# Designing an antibody against a phage tail protein

The target is a phage tail protein from a bacterial source, possibly a single domain of it. The site lies mostly on loops, bordered by helix and strand residues, and mixes exposed backbone with hydrophobic and charged side chains.

Target sequence: MEPFIGQIMMFGGNFAPRGWAFCDGSLLPISSNTALFSLIGTIYGGDGRTTFALPDLRGRVPMHAGSGPGLTPRPIGQRSGTETNTLNVNHLPPHTHGVSIPSKEEGNADVPADNYVAGAGLDSFGTTTDSNMKTFQTLNTGGGQSVNNMQPYLCVSYIIALQGIYPSRN

Starting antibody Fv: VH: EVQLVESGGGLVQPGGSLKLSCAASGFTFSTAHMHWVRQASGKGLEWVGRIRDERSNYATAYAASMRGRLTISRDDSKNTAFLQMNSLKSDDTAMYYCVIILNAELWQWGQGTLVTVSS VL: DIVMTQSPLSLSVTPGEPASISCRSSQSLVDEYGDNALEWYLQKPGQSPQPLIYLASLLQSGVPDRFSGSGSGTDFTLKIIRVEAEDAGTYYCMQFKGDTDTFGQGTRLEIK

The predicted pose of the binder on its target:
């Protein structure tokens, strides 16, 4: 069956059949592709005077353009998204780290460096709380590396028909 | 529907400045090249300048008669192009149009905005 | 800038007769694809310009086939094989080969 001009399809071969081109963002001359230009114009780029661009599906998934209910408007030709995400604190849920401060019941040192909190044989500790010591921070953890944002995928060719049946407009 | 709406025209004294806007809707603005064209009353068309799209690194070009006095810019997040004109002269009085070329069937001119440079 | 020169600057034609408008550029308009970077426009009285011909010879959608464009390099011609009353207005050629676009002076077509 002969395709519609501008029809996009998946193709298992590593070549574009006669009358088709890869969807690789190539600029095509208008003078030799006037039918396709009249259908897609400069939706995907080009100057609209000598050239226009094909869709570029290399590393991209297609979706239907428009405004679905409750969804962000996505005009035809729009491209967006990233292959990775770099997280920061704004991306994390609230979380905590447990801290256990080691202690000694009876002190045996007179300097704080490299030693532990110790009892002094006096009522130096309370059984209830009414204040906090100066706030301190734990050591950092986490490397700040990006995380993958790509689903498992298998690449096939996407091709667009340069020749074929001219589709009727509404 | 494709629309281009110019604004920002008006009366200005010689040597003054004016910034025109072209608000676009109904098409993918970020891949379109935008042109400015003017026409003085009873005179022919004069191309003023152009700004290309992001793929072309927003390259600009200006008519020789206007070079050095104009800056064309765009904000793709607002679908708007701008023409900043400085050191205006009386012979800059004209109707100013923004223009795009979407395909062979959709040459879109705005309605124009009038700039009058008069002492 | 590439200078575009039109002739004649004014033309008066009887309905049903042919009309021919010449456009000459100061430099070749042949681009890297072998195409001529030239357009023709018609501005009817009180209206915005409308495109007629692109790439020197290709008819815009909706333009009657009595219009044709020809030429290459530096010399271009717009022809109307049978002029009709609705064809009145000013015809412009425009080049876009260089970094700047330029219009011709315009050719005013009147119907007798």
């Amino acid at each position: 069956m002969e395709p519609f001009i501008g029809q996009i399809m998946m193709f298992g071969g590593n070549f574009a059949p006669r009358g088709w081109a890869f969807c690789d963002g190539s600029l095509l001359p208008i003078s030799s592709n006037t039918a396709l230009f009249s259908l897609i114009g400069t939706i995907y780029g080009g100057d609209g005077r000598t050239t226009f661009a094909l869709p570029d599906l290399r590393g991209r998934v297609p979706m239907h353009a428009g405004s679905g209910p409750g969804l962000t408007p996505r005009p035809i030709g729009q491209r967006s998204g990233t292959e990775t995400n770099t997280l920061n604190v704004n991306h994390l849920p609230p979380h905590t780290h447990g801290v256990s401060i080691p202690s000694k019941e009876e002190g045996n040192a007179d300097v704080p460096a490299d030693n532990y909190v110790a009892g002094a044989g006096l009522d130096s500790f309370g059984t209830t709380t009414d204040s906090n010591m100066k706030t301190f921070q734990t050591l950092n953890t986490g490397g700040g590396q990006s995380v993958n944002n790509m689903q498992p995928y298998l690449c096939v060719s996407y091709i667009i028909a340069l020749q074929g049946i001219y589709p009727s407009r509404n | 529907e494709v629309q281009l709406v110019e604004s920002g025209g008006g009366l200005v004294q010689p040597g003054g400045s004016l910034k025109l806007s072209c608000a676009a809707s109904g098409f993918t603005f970020s891949t379109a090249h935008m042109h400015w064209v003017r026409q003085a009353s009873g005179k022919g068309l004069e191309w003023v300048g152009r700004i290309r799209d992001e793929r072309s690194n927003y390259a600009t070009a200006y008519a020789a008669s206007m070079r050095g006095r104009l800056t064309i810019s765009r904000d793709d997040s607002k679908n708007t192009a701008f023409l900043q004109m400085n050191s205006l002269k009386s012979d800059d009085t004209a109707m100013y149009y923004c223009v795009i070329i979407l395909n062979a069937e959709l040459w879109q001119w705005g309605q124009g905005t009038l700039v009058t440079v008069s002492s | 800038d590439i200078v575009m020169t039109q002739s004649p600057l004014s033309l008066s034609v009887t309905p049903g007769e042919p009309a021919s408008i010449s456009c000459r550029s100061s430099q070749s308009l042949v681009d890297e694809y072998g195409d001529n970077a030239l357009e023709w426009y018609l501005q009817k009285p009180g209206q915005s310009p409308q495109p007629l011909i692109y790439l020197a010879s290709l008819l815009q959608s909706g333009v009657p086939d009595r219009f044709s464009g020809s030429g290459s390099g530096t010399d271009f011609t717009l022809k109307i094989i049978r002029v009709e009353a609705e064809d009145a207005g000013t015809y412009y050629c425009m080049q876009f080969k260089g970094d700047t676009d330029t219009f011709g002076q315009g050719t005013r077509l009147e119907i007798k």

All structures and binding effects here are computed predictions, not measurements. H: and L: mark the antibody's heavy and light chains, each numbered sequentially, and unprefixed residues belong to the target. Each candidate is made from and compared with the parent, the best design so far.

## Candidate 1

Q: H:Thr28 hydrogen-bonds to the Ile76 backbone and H:Ile101 packs on Gly48 and Arg49. H:Glu105 forms a salt bridge with Arg169, as L:Asp101 does with Arg49. What follows from H:T28V, H:I101L, H:E105W and L:D101E?

A: The modelled interface deteriorates, and the parent stays. No reliable binding pose emerges. Valine lacks threonine's hydroxyl and tryptophan cannot form a salt bridge, so lost polar contacts may matter, though no single edit can be blamed.

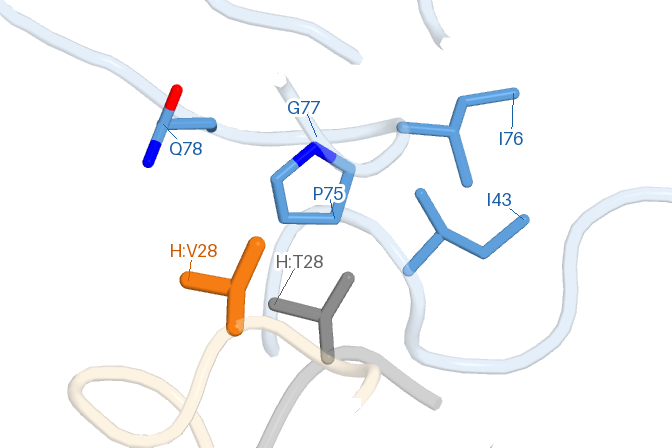
H:T28V near Pro75, Ile76 and Gly77, with the old side chain gray, the new one orange and target residues blue. The close-ups each come from a single predicted structure, whose polar contacts are dashed; the text follows the consensus of the predictions, so the two can differ.

## Candidate 2

Q: H:Arg55 hydrogen-bonds to the Gly25 backbone and rests on Leu27, while H:Ser56 has no steady contact. How does H:R55A with H:S56N fare?

A: The modelled interface deteriorates sharply, leaving the parent in place. The antibody's position becomes uncertain. Alanine probably cannot reach arginine's partners in this arrangement, but the asparagine may contribute too.

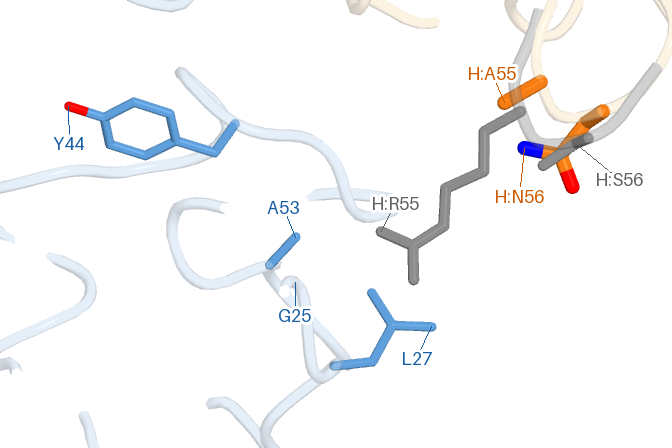
H:R55A and H:S56N with Gly25, Leu27 and Tyr44.

## Candidate 3

Q: H:Arg55 contacts Gly25 and Leu27, and the backbone of H:Leu102 hydrogen-bonds to Thr42. What do H:R55Y and H:L102Y do?

A: With these tyrosines the modelled interface deteriorates, so neither is kept. There is no dependable pose to inspect. A bulky ring at H:102 might hinder the backbone's close approach to Thr42.

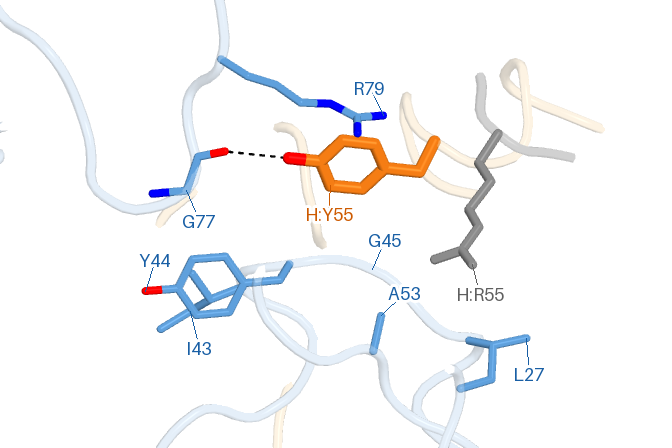
H:R55Y with Leu27, Tyr44 and Arg79.

## Candidate 4

Q: H:His33 packs on Asp47, H:Asp53 has no steady contact, H:Leu102 bonds to Thr42 through its backbone, and H:Asn103 grazes Phe37 and Gly41. What comes of H:H33N, H:D53N, H:L102S and H:N103G?

A: The modelled interface improves, and all four edits enter the parent. H:Asn33 hydrogen-bonds to the backbones of Gly46 and Asp47, and H:Asn53 to that of Thr42. H:Ser102 and H:Gly103 touch the target only lightly, with the earlier H:102 bonds gone.

Nearby contacts rearrange. H:Thr31 trades its hydrogen bond to Ile43 for one to Thr42 and packs on Ile43, while H:Arg52 settles against Asp47. H:Thr28 and H:Arg55 lose their bonds to Ile76 and Gly25. Small amides plausibly suit this loop's exposed backbone, although the gain belongs to the whole set.

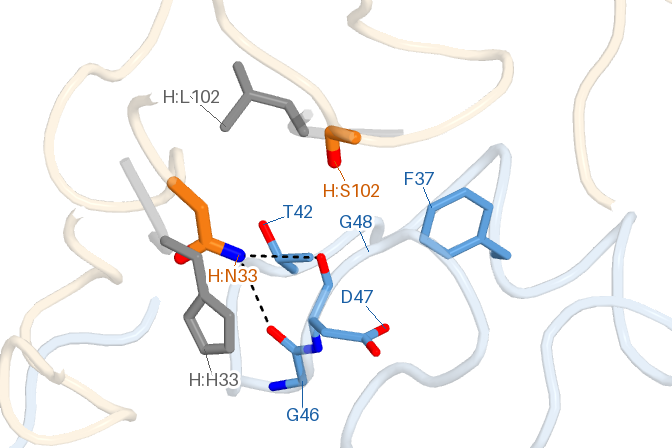
H:H33N and H:L102S with Phe37, Thr42, Gly46 and Asp47.

## Candidate 5

Q: H:Arg55 now packs on Tyr44, Gly45 and the like-charged Arg79, and hydrogen-bonds to the Gly77 backbone. L:Asp101 still pairs with Arg49. What happens with H:R55Y and L:D101W?

A: The modelled interface deteriorates greatly, and the parent stands. No convincing pose is found. Any relief of repulsion near Arg79 may be outweighed by the lost salt bridge or by fitting in two large rings.

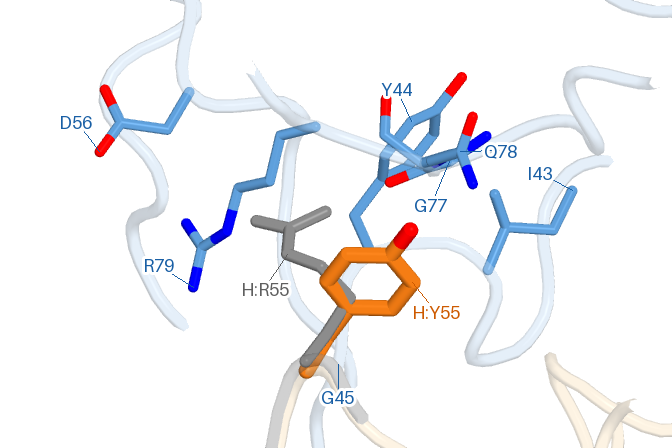
H:R55Y with Tyr44, Gly45, Gly77 and Arg79.

## Candidate 6

Q: L:Leu55 lies against Ile30 and Ser31, and L:Asp101 is salt-bridged to Arg49. What is the effect of L:L55R and L:D101S?

A: Both edits are dropped, as the modelled interface deteriorates steeply. The placement is unresolved. A charge replaces a hydrophobic contact on the helix while Arg49 loses an acidic partner, and either could be costly.

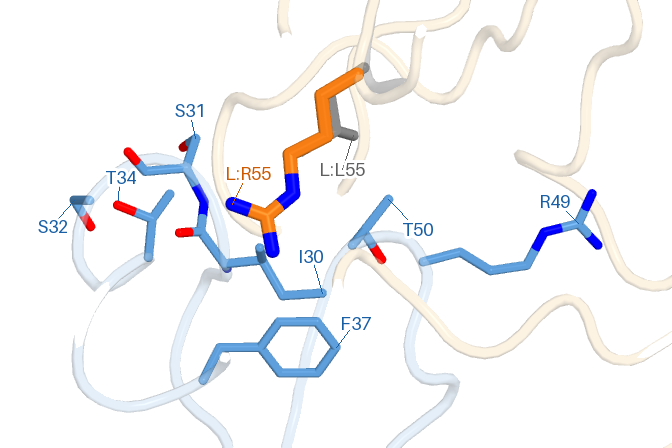
L:L55R, overlaid on the parent's pose, with Ile30, Ser31 and Arg49.

## Candidate 7

Q: H:Arg55 contacts Tyr44, Gly45, Gly77 and Arg79, while H:Ser102 brushes Phe37, Thr42 and Gly48. L:Asp35 hydrogen-bonds to Ser31 and L:Phe96 packs on Arg49. How do H:R55I, H:S102L, L:D35Y and L:F96D fare together?

A: The modelled interface deteriorates by a wide margin, and the parent remains. Without a trustworthy pose the cause is unclear. Tyrosine may be too long to keep the Ser31 bond, and a third acid near Arg49 may repel the two already there.

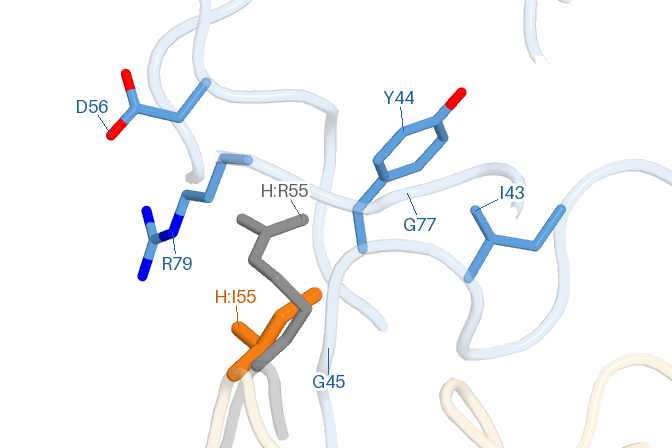
H:R55I, overlaid on the parent's pose, with Tyr44, Gly45 and Arg79.

## Candidate 8

Q: H:Thr31 packs on Ile43 and bonds through its backbone to Thr42, while L:Phe96 leans on Arg49. What results from H:T31I and L:F96H?

A: Here the modelled interface deteriorates severely, and the pair is discarded. The complex has no well-defined pose. Isoleucine's extra bulk could displace the backbone from Thr42, and the more polar histidine may sit poorly by Arg49.

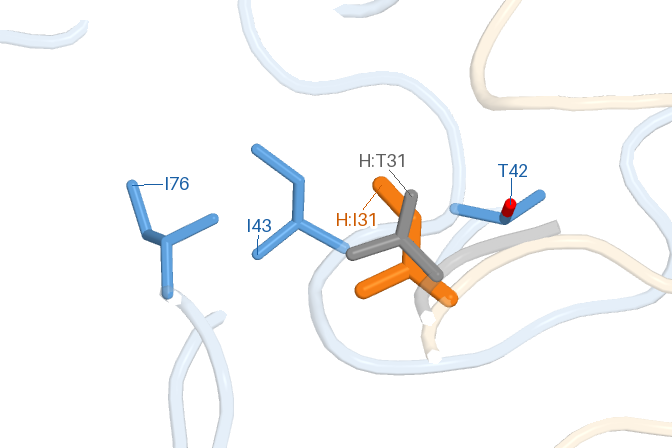
H:T31I, overlaid on the parent's pose, with Thr42, Ile43 and Ile76.

## Candidate 9

Q: H:Ala104 only skims Phe37, and L:Phe96 packs on Arg49. What do H:A104P and L:F96A bring?

A: The modelled interface improves, making this candidate the parent. H:Pro104 packs on Phe37 and Ser38, and L:Ala96 still touches Arg49. H:Ile101 gains packing on Gly48, H:Trp107 meets Arg49, and H:Ser102 forms a backbone-to-backbone bond with Thr42.

Proline may stiffen CDR-H3 while offering a nonpolar face to the helix, and alanine may leave room around Arg49. Their shares cannot be separated, but a ring at L:96 appears dispensable.

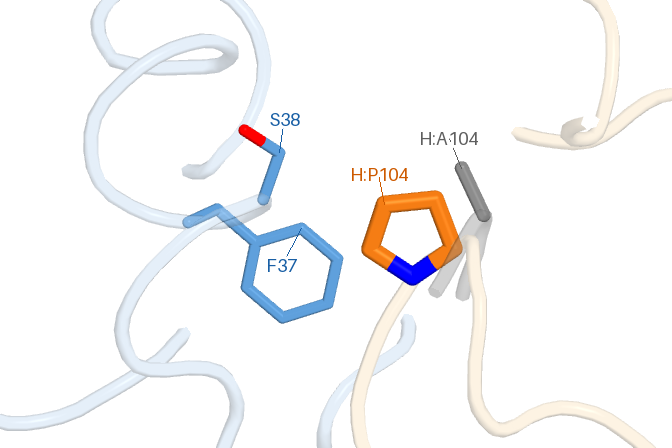
H:A104P with Phe37 and Ser38.

## Candidate 10

Q: H:Arg52 packs against Asp47, and L:Asp101 pairs with Arg49. What follows from H:R52G and L:D101Y?

A: The modelled interface deteriorates drastically, so the parent is retained. No pose can be assigned with confidence. Each edit removes a charge facing an opposite one on the target, a likely cost, and glycine may also loosen CDR-H2.

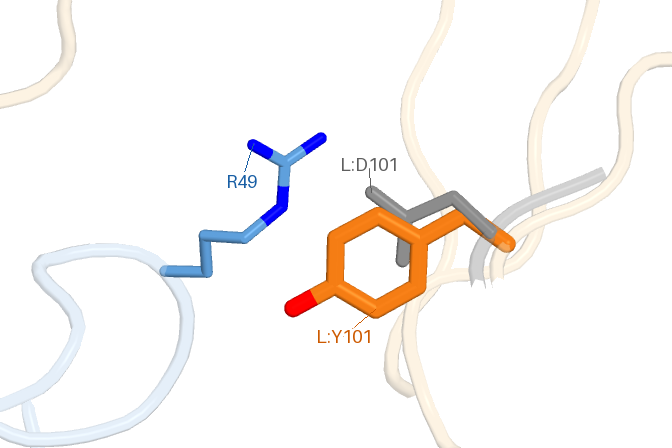
L:D101Y beside Arg49.

## Candidate 11

Q: H:Thr31 contacts Thr42 and Ile43, and H:Asn33 bonds to the Gly46 and Asp47 backbones. L:Glu39 forms a salt bridge with Arg49, which L:Ala96 also touches. What comes of H:T31I, H:N33R, L:E39K and L:A96L?

A: None is carried forward, because the modelled interface deteriorates heavily. The docking is uncertain. Lysine would turn attraction to Arg49 into repulsion, and arginine is probably too long to copy asparagine's bonds, though the other edits may matter too.

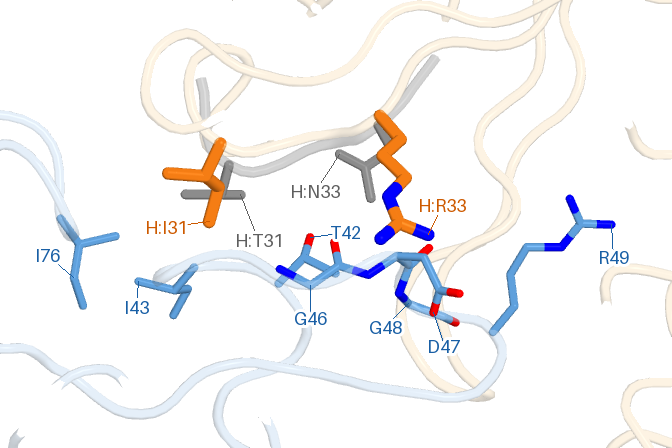
H:N33R and H:T31I, overlaid on the parent's pose, with Thr42, Ile43, Gly46 and Asp47.

## Candidate 12

Q: H:Ser30 lightly touches Pro75 and Ile76. H:Arg55 packs on Tyr44 and the like-charged Arg79, and bonds to the Gly77 backbone. How do H:S30N and H:R55A fare?

A: The modelled interface improves, and both edits join the parent. H:Asn30 packs on Pro75 and hydrogen-bonds to the Ile76 backbone, while H:Ala55 keeps contact with Tyr44. Arg79 gains hydrogen bonds from H:Asn57 and the H:Glu54 backbone, and H:Ser102 adds a bond to Thr42.

Removing a long positive side chain probably lets CDR-H2 close on Arg79. Candidate 2 also carried H:R55A, but with another partner edit and with H:55 facing different residues, so any benefit seems to depend on context.

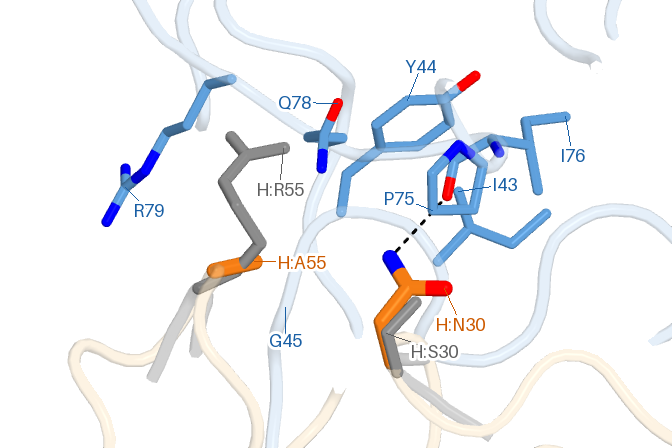
H:R55A and H:S30N with Tyr44, Pro75, Ile76 and Arg79.

## Candidate 13

Q: H:Met34 has no steady target contact, and H:Glu54 bonds to Arg79 through its backbone. What do H:M34I and H:E54S do?

A: The modelled interface is essentially unchanged, and the parent stays. H:Ile34 likewise makes no lasting contact, and H:Ser54 keeps the Arg79 bond. A backbone contact can survive a side-chain swap, which likely explains the tolerance.

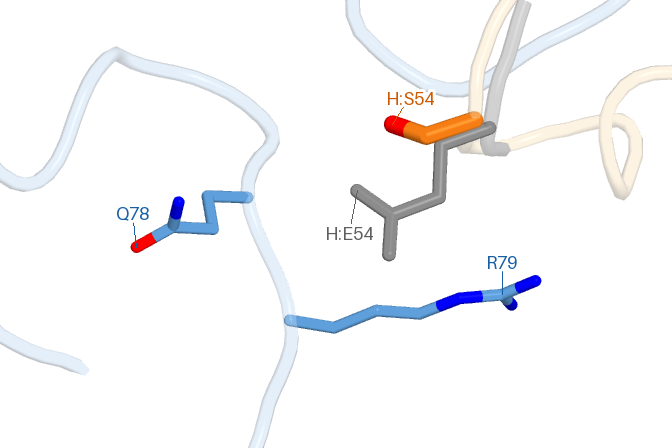
H:E54S with Gln78 and Arg79.

## Candidate 14

Q: H:Ser56 hydrogen-bonds to the Gly46 backbone, and L:Asp101 is salt-bridged to Arg49. What happens with H:S56N and L:D101Y?

A: The modelled interface deteriorates, and the parent is kept. H:Asn56 preserves the bond and adds packing on Gly45 and Gly46, while L:Tyr101 merely packs on Arg49. The missing salt bridge is the likelier cause, although H:S56N is never tested alone.

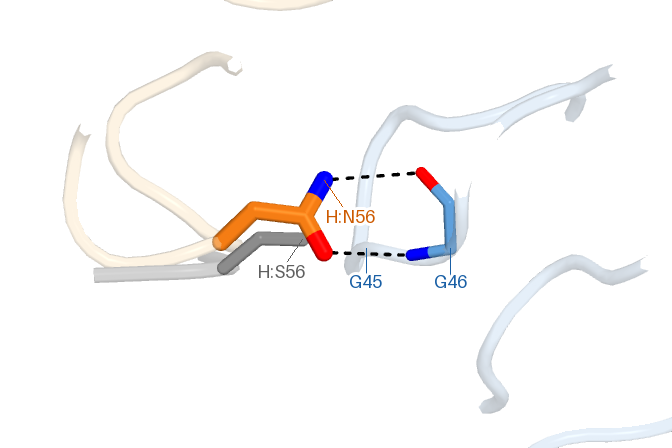
H:S56N with Gly45 and Gly46.

## The resulting design

Candidate 12 is the best overall, with a confidently modelled interface predicted to be far better than the starting one. It carries H:S30N, H:H33N, H:D53N, H:R55A, H:L102S, H:N103G, H:A104P and L:F96A.

Final sequence: VH: EVQLVESGGGLVQPGGSLKLSCAASGFTFNTANMHWVRQASGKGLEWVGRIRNEASNYATAYAASMRGRLTISRDDSKNTAFLQMNSLKSDDTAMYYCVIISGPELWQWGQGTLVTVSS VL: DIVMTQSPLSLSVTPGEPASISCRSSQSLVDEYGDNALEWYLQKPGQSPQPLIYLASLLQSGVPDRFSGSGSGTDFTLKIIRVEAEDAGTYYCMQAKGDTDTFGQGTRLEIK

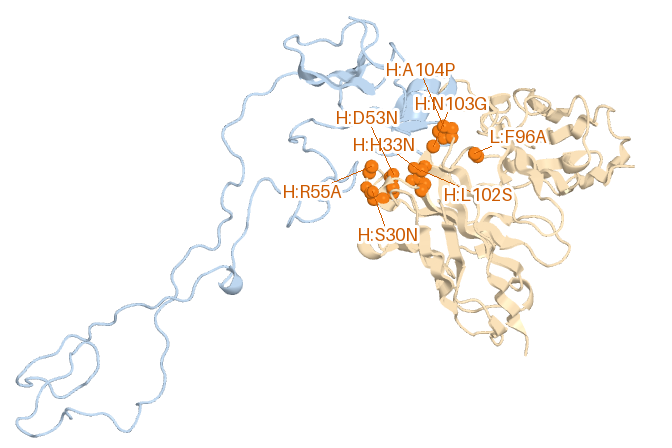
The final complex, with the target pale blue, the antibody pale orange and side chains that differ from the start as orange spheres.

## What this target wants

The predictions favor compact polar residues along the loop from Thr42 to Asp47: asparagine at H:33 and H:53, threonine at H:31, and serine at H:56 and H:102. On the neighboring loop, H:Asn30 bonds to Ile76, and a small H:Ala55 appears to let H:Asn57 and the H:54 backbone reach Arg79.

Around Arg49 they favor two acids, L:Glu39 and L:Asp101, with packing from H:Ile101 and H:Trp107, while H:Arg52 faces Asp47. The helical patch suits nonpolar contacts, H:Pro104 on Phe37 and L:Leu55 on Ile30, supported by L:Asp35 bonding to Ser31 and L:Tyr33 resting on Pro29 and Thr51.

The predictions disfavor combinations that remove those acids, bring positive charge near Arg49 or Arg79, or put bulky side chains at H:31, H:33, H:55 or H:102. Every candidate that replaces L:Asp101 fares worse, even with glutamate. Since edits always come in groups, each preference for a single position remains an inference.